# A minibinder against a spider MULE domain-containing protein

The starting design is an 84-residue minibinder that lays its fourth strand alongside a strand of its target, a MULE domain-containing protein from Araneoidea.

Target sequence, possibly a single domain: MKAEDFLLVIMNASQKDMLKFYGNDTICLDFTHRMNAYGFDLATLLVLDDKREGYPAAFILSNRQDSTALKLAFAAIKDHTCIAPKALMTDDTESFF

Starting binder: QDTELFKFVRIPSIYAYRIRIFIVNPDGSEIYIFEIENDKNDPGQPSYDFLIKGVNIKAKIIPDYKNGQEEIDIDLNKKKKKRQ

A model of the two together, with the target as the first chain:
């Protein structure tokens, strides 16, 4: 990431617990675009609970949504939660693993 | 230092708190992004792990429109500030 790049990952305690419990199988990424003066976009990391319903377990804000920025976000999440997901589901064409 | 990039609004309920996160544009306009639900068993100041490279960010938690504000210092990776 360059010096002007921005990457923020937000998780609360409940989100970390959900990642620890459900984040070692399939996780999903959802992308949301919101107009703002900074060019920030939102990516939401979802885990699937026992009912196969998506739970938003981490929020990722960045001025970039390319594979480099998202790999850094995943590395940060893995460092703090120690998850090792088996699969990632996304609409993006790029690999994040 | 005093740049308010994000605004967190805490919406209390009987069983939980919801935190709405807004981006604050330079003109002061606020863009809703997402909402996080906290358990009522969380501390009175919800802790958020902000996992970021190279930026110090100050954020405010505002419990609701009429009940004032709470601030969270975001303790980010200590490399360099990138948002000056």
């Amino acid at each position: 990431m360059k010096a002007e790049d921005f990457l923020l990952v937000i998780m609360n305690a409940s989100q970390k617990d959900m990642l620890k419990f459900y984040g070692n199988d399939t996780i999903c990424l959802d992308f949301t675009h919101r107009m703002n003066a900074y060019g920030f976009d939102l990516a939401t990391l979802l885990v699937l609970d026992d009912k196969r319903e998506g739970y938003p377990a981490a929020f990722i804000l960045s001025n970039r949504q390319d594979s480099t920025a998202l790999k850094l976000a995943f590395a940060a999440i893995k460092d703090h939660t120690c998850i090792a997901p088996k699969a990632l589901m996304t609409d993006d064409t790029e690999s994040f693993f | 230092q005093d740049t308010e990039l994000f605004k967190f609004v805490r919406i209390p309920s009987i069983y939980a708190y919801r935190i709405r996160i807004f981006i604050v544009n330079p003109d002061g306009s606020e863009i809703y992004i997402f909402e996080i639900e906290n358990d009522k068993n969380d501390p009175g100041q919800p802790s958020y792990d902000f996992l970021i490279k190279g930026v110090n960010i100050k954020a405010k938690i505002i419990p609701d429109y009429k009940n004032g504000q709470e601030e969270i210092d975001i303790d980010l990776n200590k490399k360099k500030k990138k948002r000056q």

Binder Asp49 and Leu51 pair through backbone hydrogen bonds with target Met11 and Val9. Binder Phe6, Ile33, Phe34 and Phe50 cover a hydrophobic surface that includes target Leu8, Ile10 and Leu61, while the binder's second strand meets target Ala37, Tyr38 and Phe40. However plausible, all the structures and binding effects described here are computed, not measured.

## Trial 1: Y32L

Binder Tyr32, in the third strand, makes a backbone hydrogen bond to target Arg34. With leucine there, the design ranks worse than the start. The variant cannot be placed reliably, and a backbone bond alone does not explain why the side chain matters.

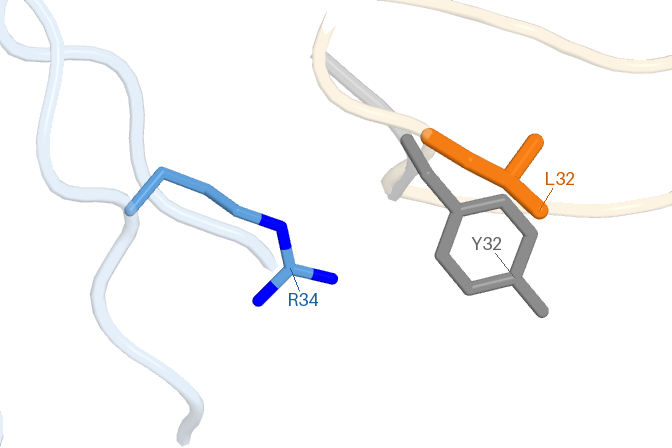
Y32L beside target Arg34, with the old side chain gray, the new one orange and the target blue. These views use one predicted model apiece and draw its polar contacts as dashes; some don't hold up in repeat predictions, and the text doesn't count them.

## Trial 2: F50E

In the pairing strand, binder Phe50 rests against target Leu8 and Ile10. Predicted binding is weaker with glutamate. No dependable pose emerges, but exchanging a ring for a charge is probably costly on this hydrophobic patch.

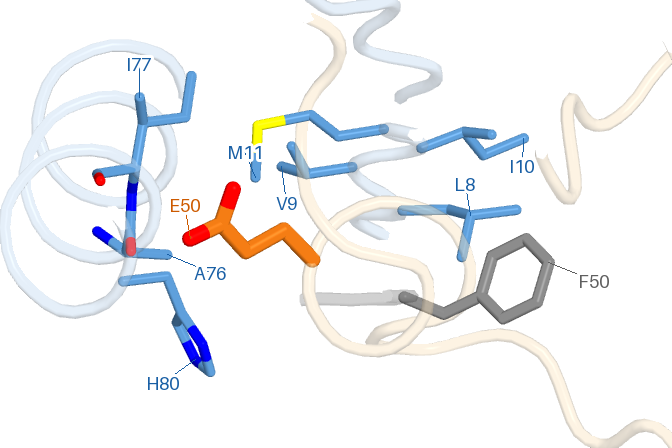
F50E overlaid on the earlier pose, with target residues including Leu8, Val9, Ile10 and Met11.

## Trial 3: Y32F and D49V

Binder Tyr32, by target Arg34, loses its hydroxyl, and valine replaces binder Asp49, which forms a salt bridge with target Lys16. The pair ranks about level with the start. Binder Phe32 keeps its backbone bond, Val49 touches target Ile10, and binder Tyr48 takes over the pairing with target Met11. This rearrangement may offset the lost salt bridge.

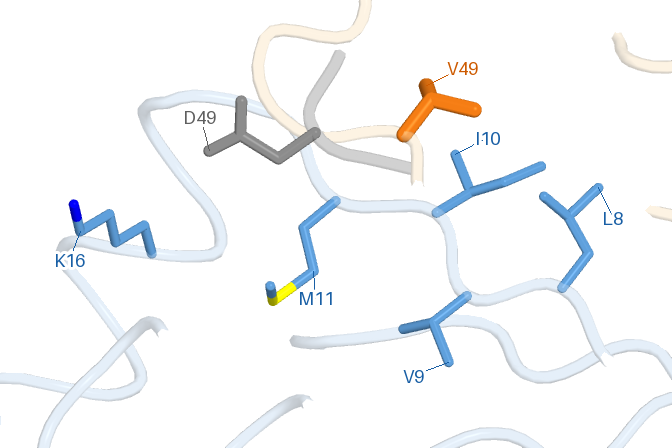
D49V with target Leu8 through Met11 and Lys16.

## Trial 4: R83E

Binder Arg83, near the C-terminus, has no lasting contact with the target. Reversing its charge is computed to be roughly neutral. Glutamate is equally unengaged, which probably explains the indifference.

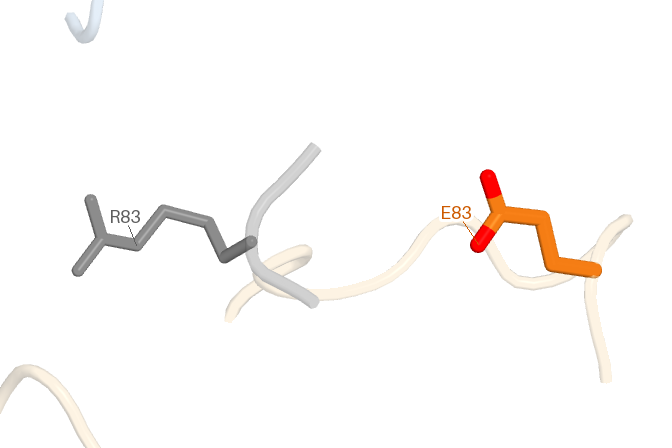
R83E with the old binder overlaid on the new pose and no target residue nearby.

## Trial 5: D49E

This substitution lengthens binder Asp49, the partner of target Met11 and Lys16, while preserving its charge. Predicted binding is essentially unchanged, and the starting design remains the current lead. The pose is too uncertain to say whether the salt bridge survives.

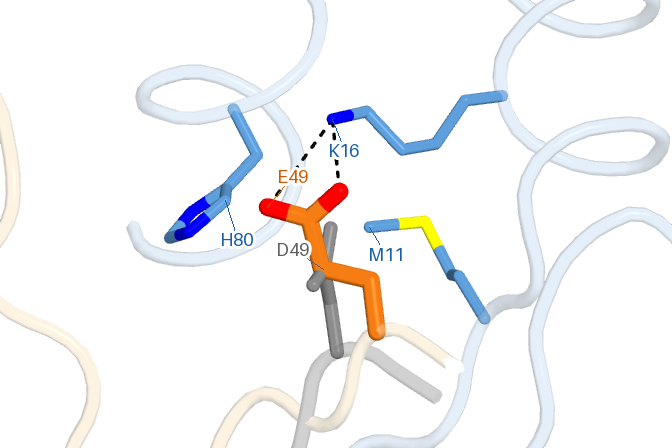
D49E with target Met11, Lys16 and His80.

## Trial 6: L5I

Binder Leu5, in a loop, lies against target Phe6, Tyr38 and Phe40. With its isomer isoleucine, the design ranks far better and becomes the current lead.

Ile5 itself holds no steady contact. Instead the pose shifts, and binder Phe6 leaves target Phe6, Leu8 and Phe40 for target Leu7, Leu72 and Ala76. Branching closer to the backbone may favor a loop shape that seats the neighboring ring between the target's strand and helix.

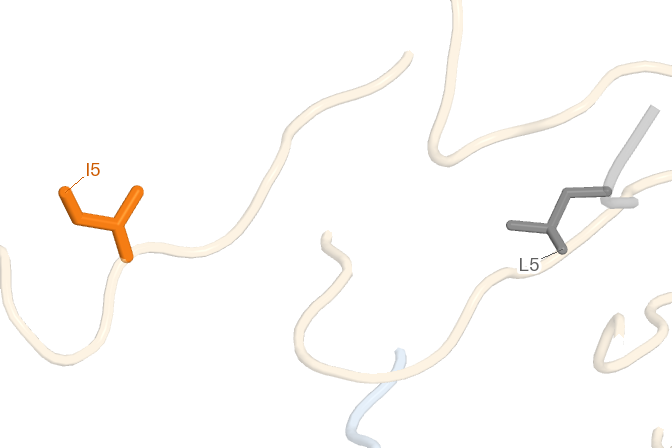
L5I with the old binder overlaid on the new pose and no target residue nearby.

## Trial 7: N25Y and V55R

In the shifted pose, binder Asn25 in the second strand has no stable partner, and Val55 in the fourth only grazes target Glu4 and Asp5. Predicted binding is stronger with the two substitutions, and both are carried forward. Binder Tyr25 leans on target Glu4, while binder Arg55 brushes target Met1, Glu4 and Asp5. Added packing, attraction to the acidic residues, or both could be responsible.

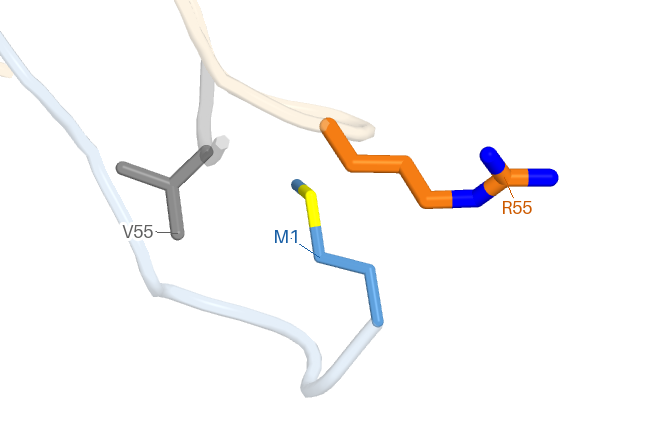
V55R near target Met1, with the old binder overlaid on the new pose.

## Trial 8: D49Y

Binder Asp49 now hydrogen-bonds to target His80 as well as engaging Met11 and Lys16. Tyrosine here is expected to reduce affinity. It keeps the backbone pairing and touches target Asn12, Ala13 and Lys16, but loses the salt bridge and the His80 bond. Those polar links seem to matter more in this pose than in the original one, where valine was tolerated alongside Y32F.

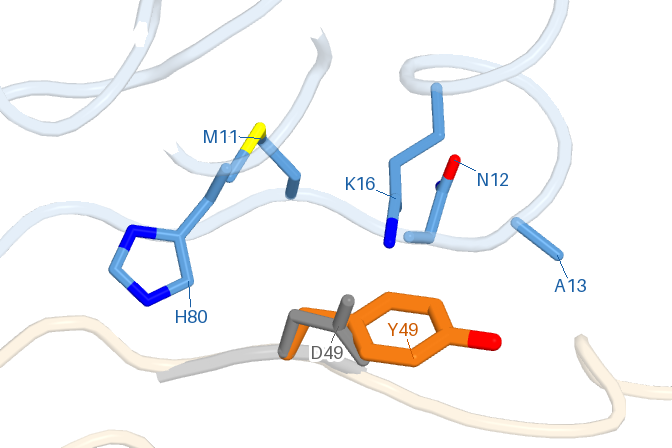
D49Y with target Met11, Asn12, Ala13, Lys16 and His80.

## Trial 9: F8N and K53V

Binder Phe8, in the first strand, sits against target His80, and binder Lys53 pairs its backbone with target Leu7. The double substitution is computed to be strongly unfavorable. Val53 preserves the pairing, but Asn8 scarcely reaches the histidine, and binder Phe6 loses target Leu7 and Leu72. Removing the ring plausibly loosens this region, although the valine may contribute.

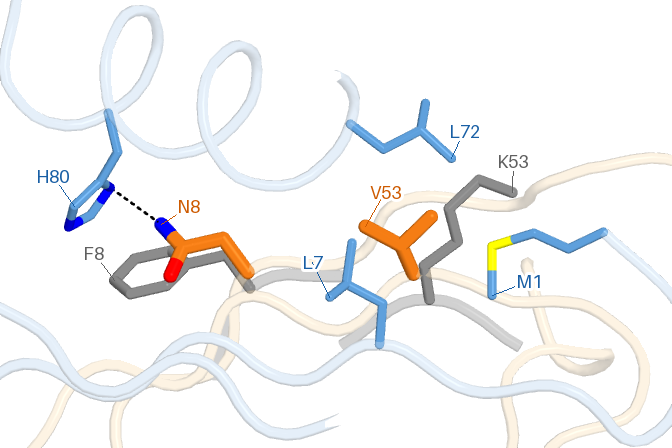
K53V and F8N with target Met1, Leu7, Leu72 and His80.

## Trial 10: D49E and K53Y

Both sites lie in the binder's pairing strand, Asp49 by target Met11, Lys16 and His80, and Lys53 by target Leu7. The variant ranks worse than the current lead. Glu49 retains the aspartate's interactions, and Tyr53 adds packing against target Met1 and Leu7, so the contacts do not explain the decline.

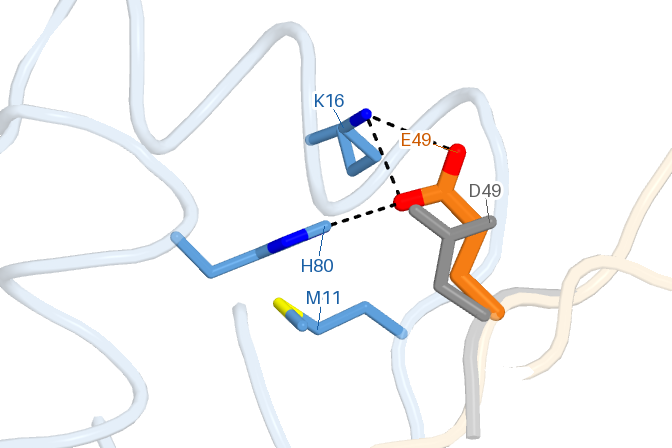
D49E beside target Met11, Lys16 and His80.

## Trial 11: E4Y and Q45N

Two binder loop residues change: Glu4, which skims target Met1, and Gln45, which touches target Asn12 and hydrogen-bonds to Ala13 and Ser14. Predicted binding is much weaker. No reliable pose results. Asparagine may be too short to reach the start of the target helix, but the tyrosine's effect cannot be separated out.

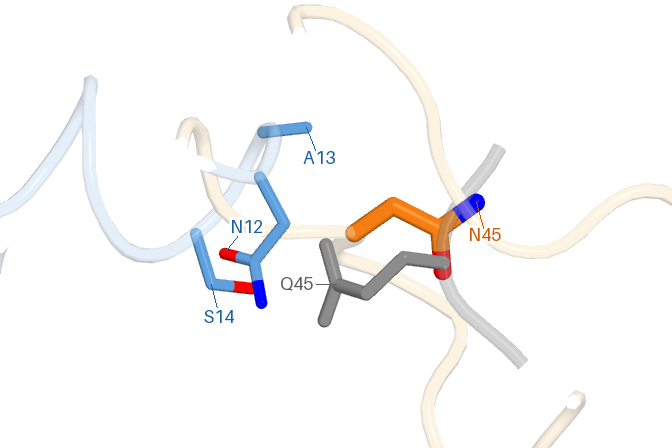
Q45N overlaid on the earlier pose, with target Asn12, Ala13 and Ser14.

## Trial 12: Y48Q

Binder Tyr48, in the fourth strand, covers target Ile10 and Asn12. Glutamine is expected to reduce affinity sharply. The variant's placement is uncertain; a flexible amide presumably cannot replace the ring's broad packing surface.

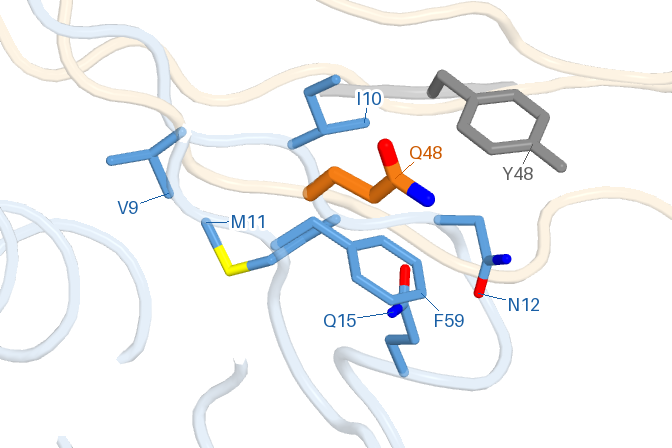
Y48Q overlaid on the earlier pose, with target residues including Ile10, Asn12 and Phe59.

## Trial 13: Y32L

In the current lead, binder Tyr32 no longer has a steady target contact. Leucine is now computed to be favorable, and it is kept. It lightly touches target Phe40, while binder Ile31, Ile33 and Ile57 gain contacts with target Phe40, Leu8 and Glu4, respectively. The smaller side chain may let the third strand settle closer. The same substitution ranked worse in trial 1, so its value appears to depend on the pose.

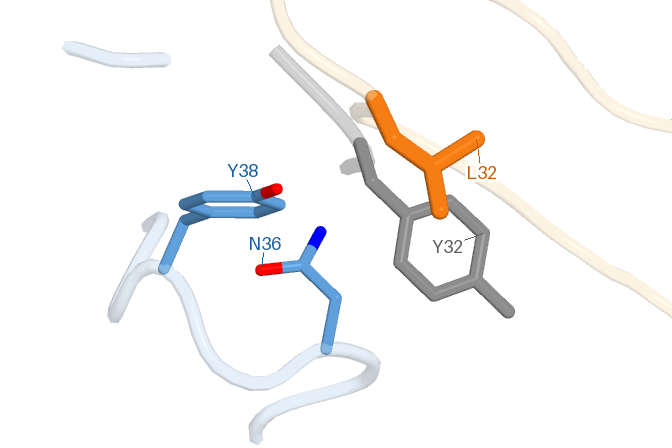
Y32L with target Asn36 and Tyr38.

## Trial 14: I31E

Binder Ile31, in the third strand, now rests on target Phe40. Predicted binding weakens with glutamate. The new residue still meets the ring, but contacts elsewhere reshuffle, with binder Tyr25 and Pro26 losing target Glu4. A carboxylate is probably a poorer partner for an aromatic surface.

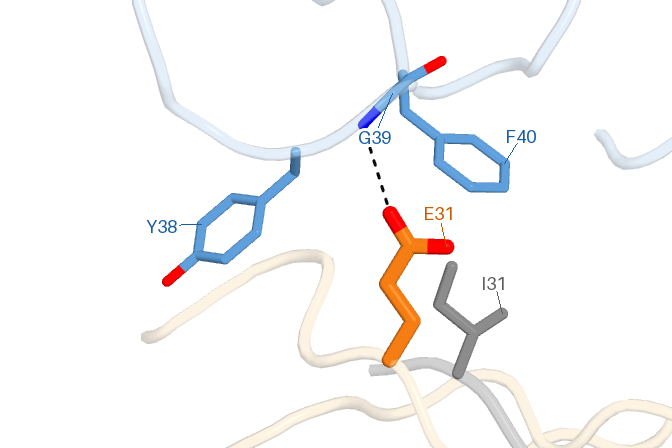
I31E with target Tyr38, Gly39 and Phe40.

## Trial 15: F6L and L51S

Binder Phe6 contacts target Leu7, Leu72 and Ala76, and binder Leu51 nestles among target Val9, Met11, Ala76 and His80. Shrinking both gives a design that ranks far worse. The pose shifts, Leu6 reaches only target Leu72, and Ser51 keeps just its backbone pairing. Lost hydrophobic packing is the likely cause, though neither substitution is tested alone.

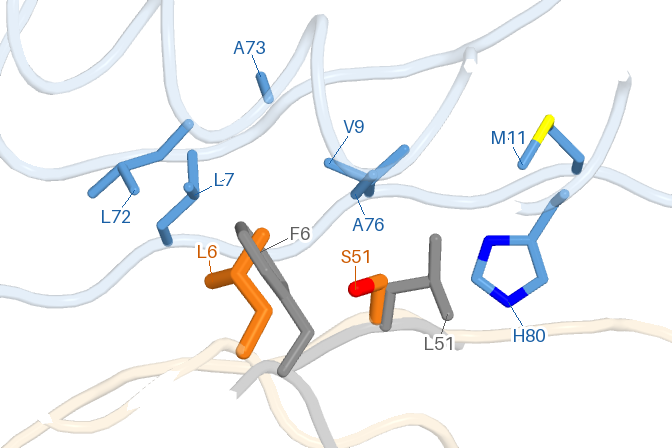
L51S and F6L with target residues including Leu7, Val9, Met11, Leu72, Ala76 and His80.

## Trial 16: D42E

Binder Asp42 occupies a loop without persistent target contact. Glutamate leaves predicted binding about the same and is not retained. It too finds no partner, as suits a position outside the interface.

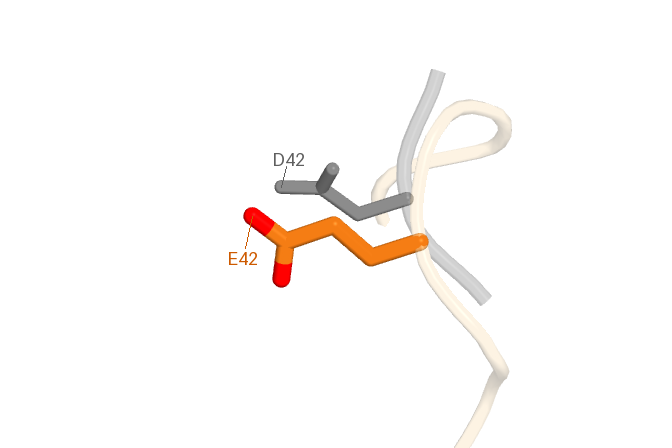
D42E, with no target residue close enough to show.

## Trial 17: G44K and K53S

Binder Gly44 is an unengaged loop residue, while Lys53 now touches target Met1 and Leu72 besides pairing with Leu7. The variant ranks about the same, so the current lead stands. Lys44 finds no partner, and Ser53 keeps only the backbone pairing, suggesting that the side-chain contacts at position 53 are dispensable.

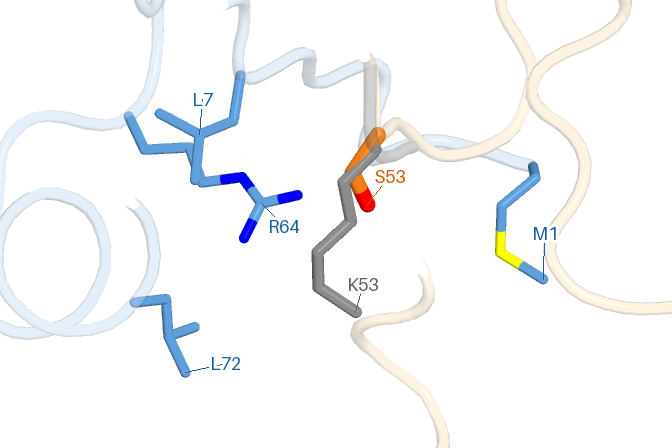
K53S with target Met1, Leu7, Arg64 and Leu72.

## The final design and the target's preferences

The best design comes from trial 13 and carries L5I, N25Y, Y32L and V55R. It ranks far better than the start, and its interface is predicted with confidence.

Final binder: QDTEIFKFVRIPSIYAYRIRIFIVYPDGSEILIFEIENDKNDPGQPSYDFLIKGRNIKAKIIPDYKNGQEEIDIDLNKKKKKRQ

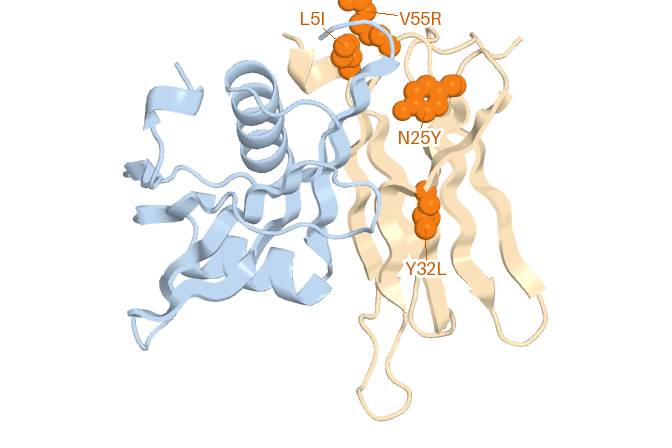
The final complex, with the target pale blue, the binder pale orange and the substituted side chains as orange spheres.

The predictions favor a binder strand, running from position 47 to 55, whose backbone pairs with target Ala13, Met11, Val9, Leu7 and Glu4. Bulky, largely hydrophobic side chains flank this seam. Binder Phe6, Phe8 and Leu51 face the target helix bearing Leu72, Ala76 and His80, while binder Tyr48 and Phe50 cover target Asn12, Ile10 and Leu8, and binder Ile31 meets target Phe40.

The modelled pose also favors binder Asp49 by target Lys16 and His80, and probably binder Gln45 by target Ser14. Isoleucine is preferred at binder position 5 and, in the shifted pose, leucine at 32, along with the Tyr25 and Arg55 pair.

The predictions argue against glutamate at binder positions 31 and 50, glutamine at 48 and tyrosine at 49. Smaller side chains at 6, 8, 45 and 51 also look risky, although that evidence comes only from paired substitutions. Binder positions 42, 44 and 83 appear tolerant of the changes tried.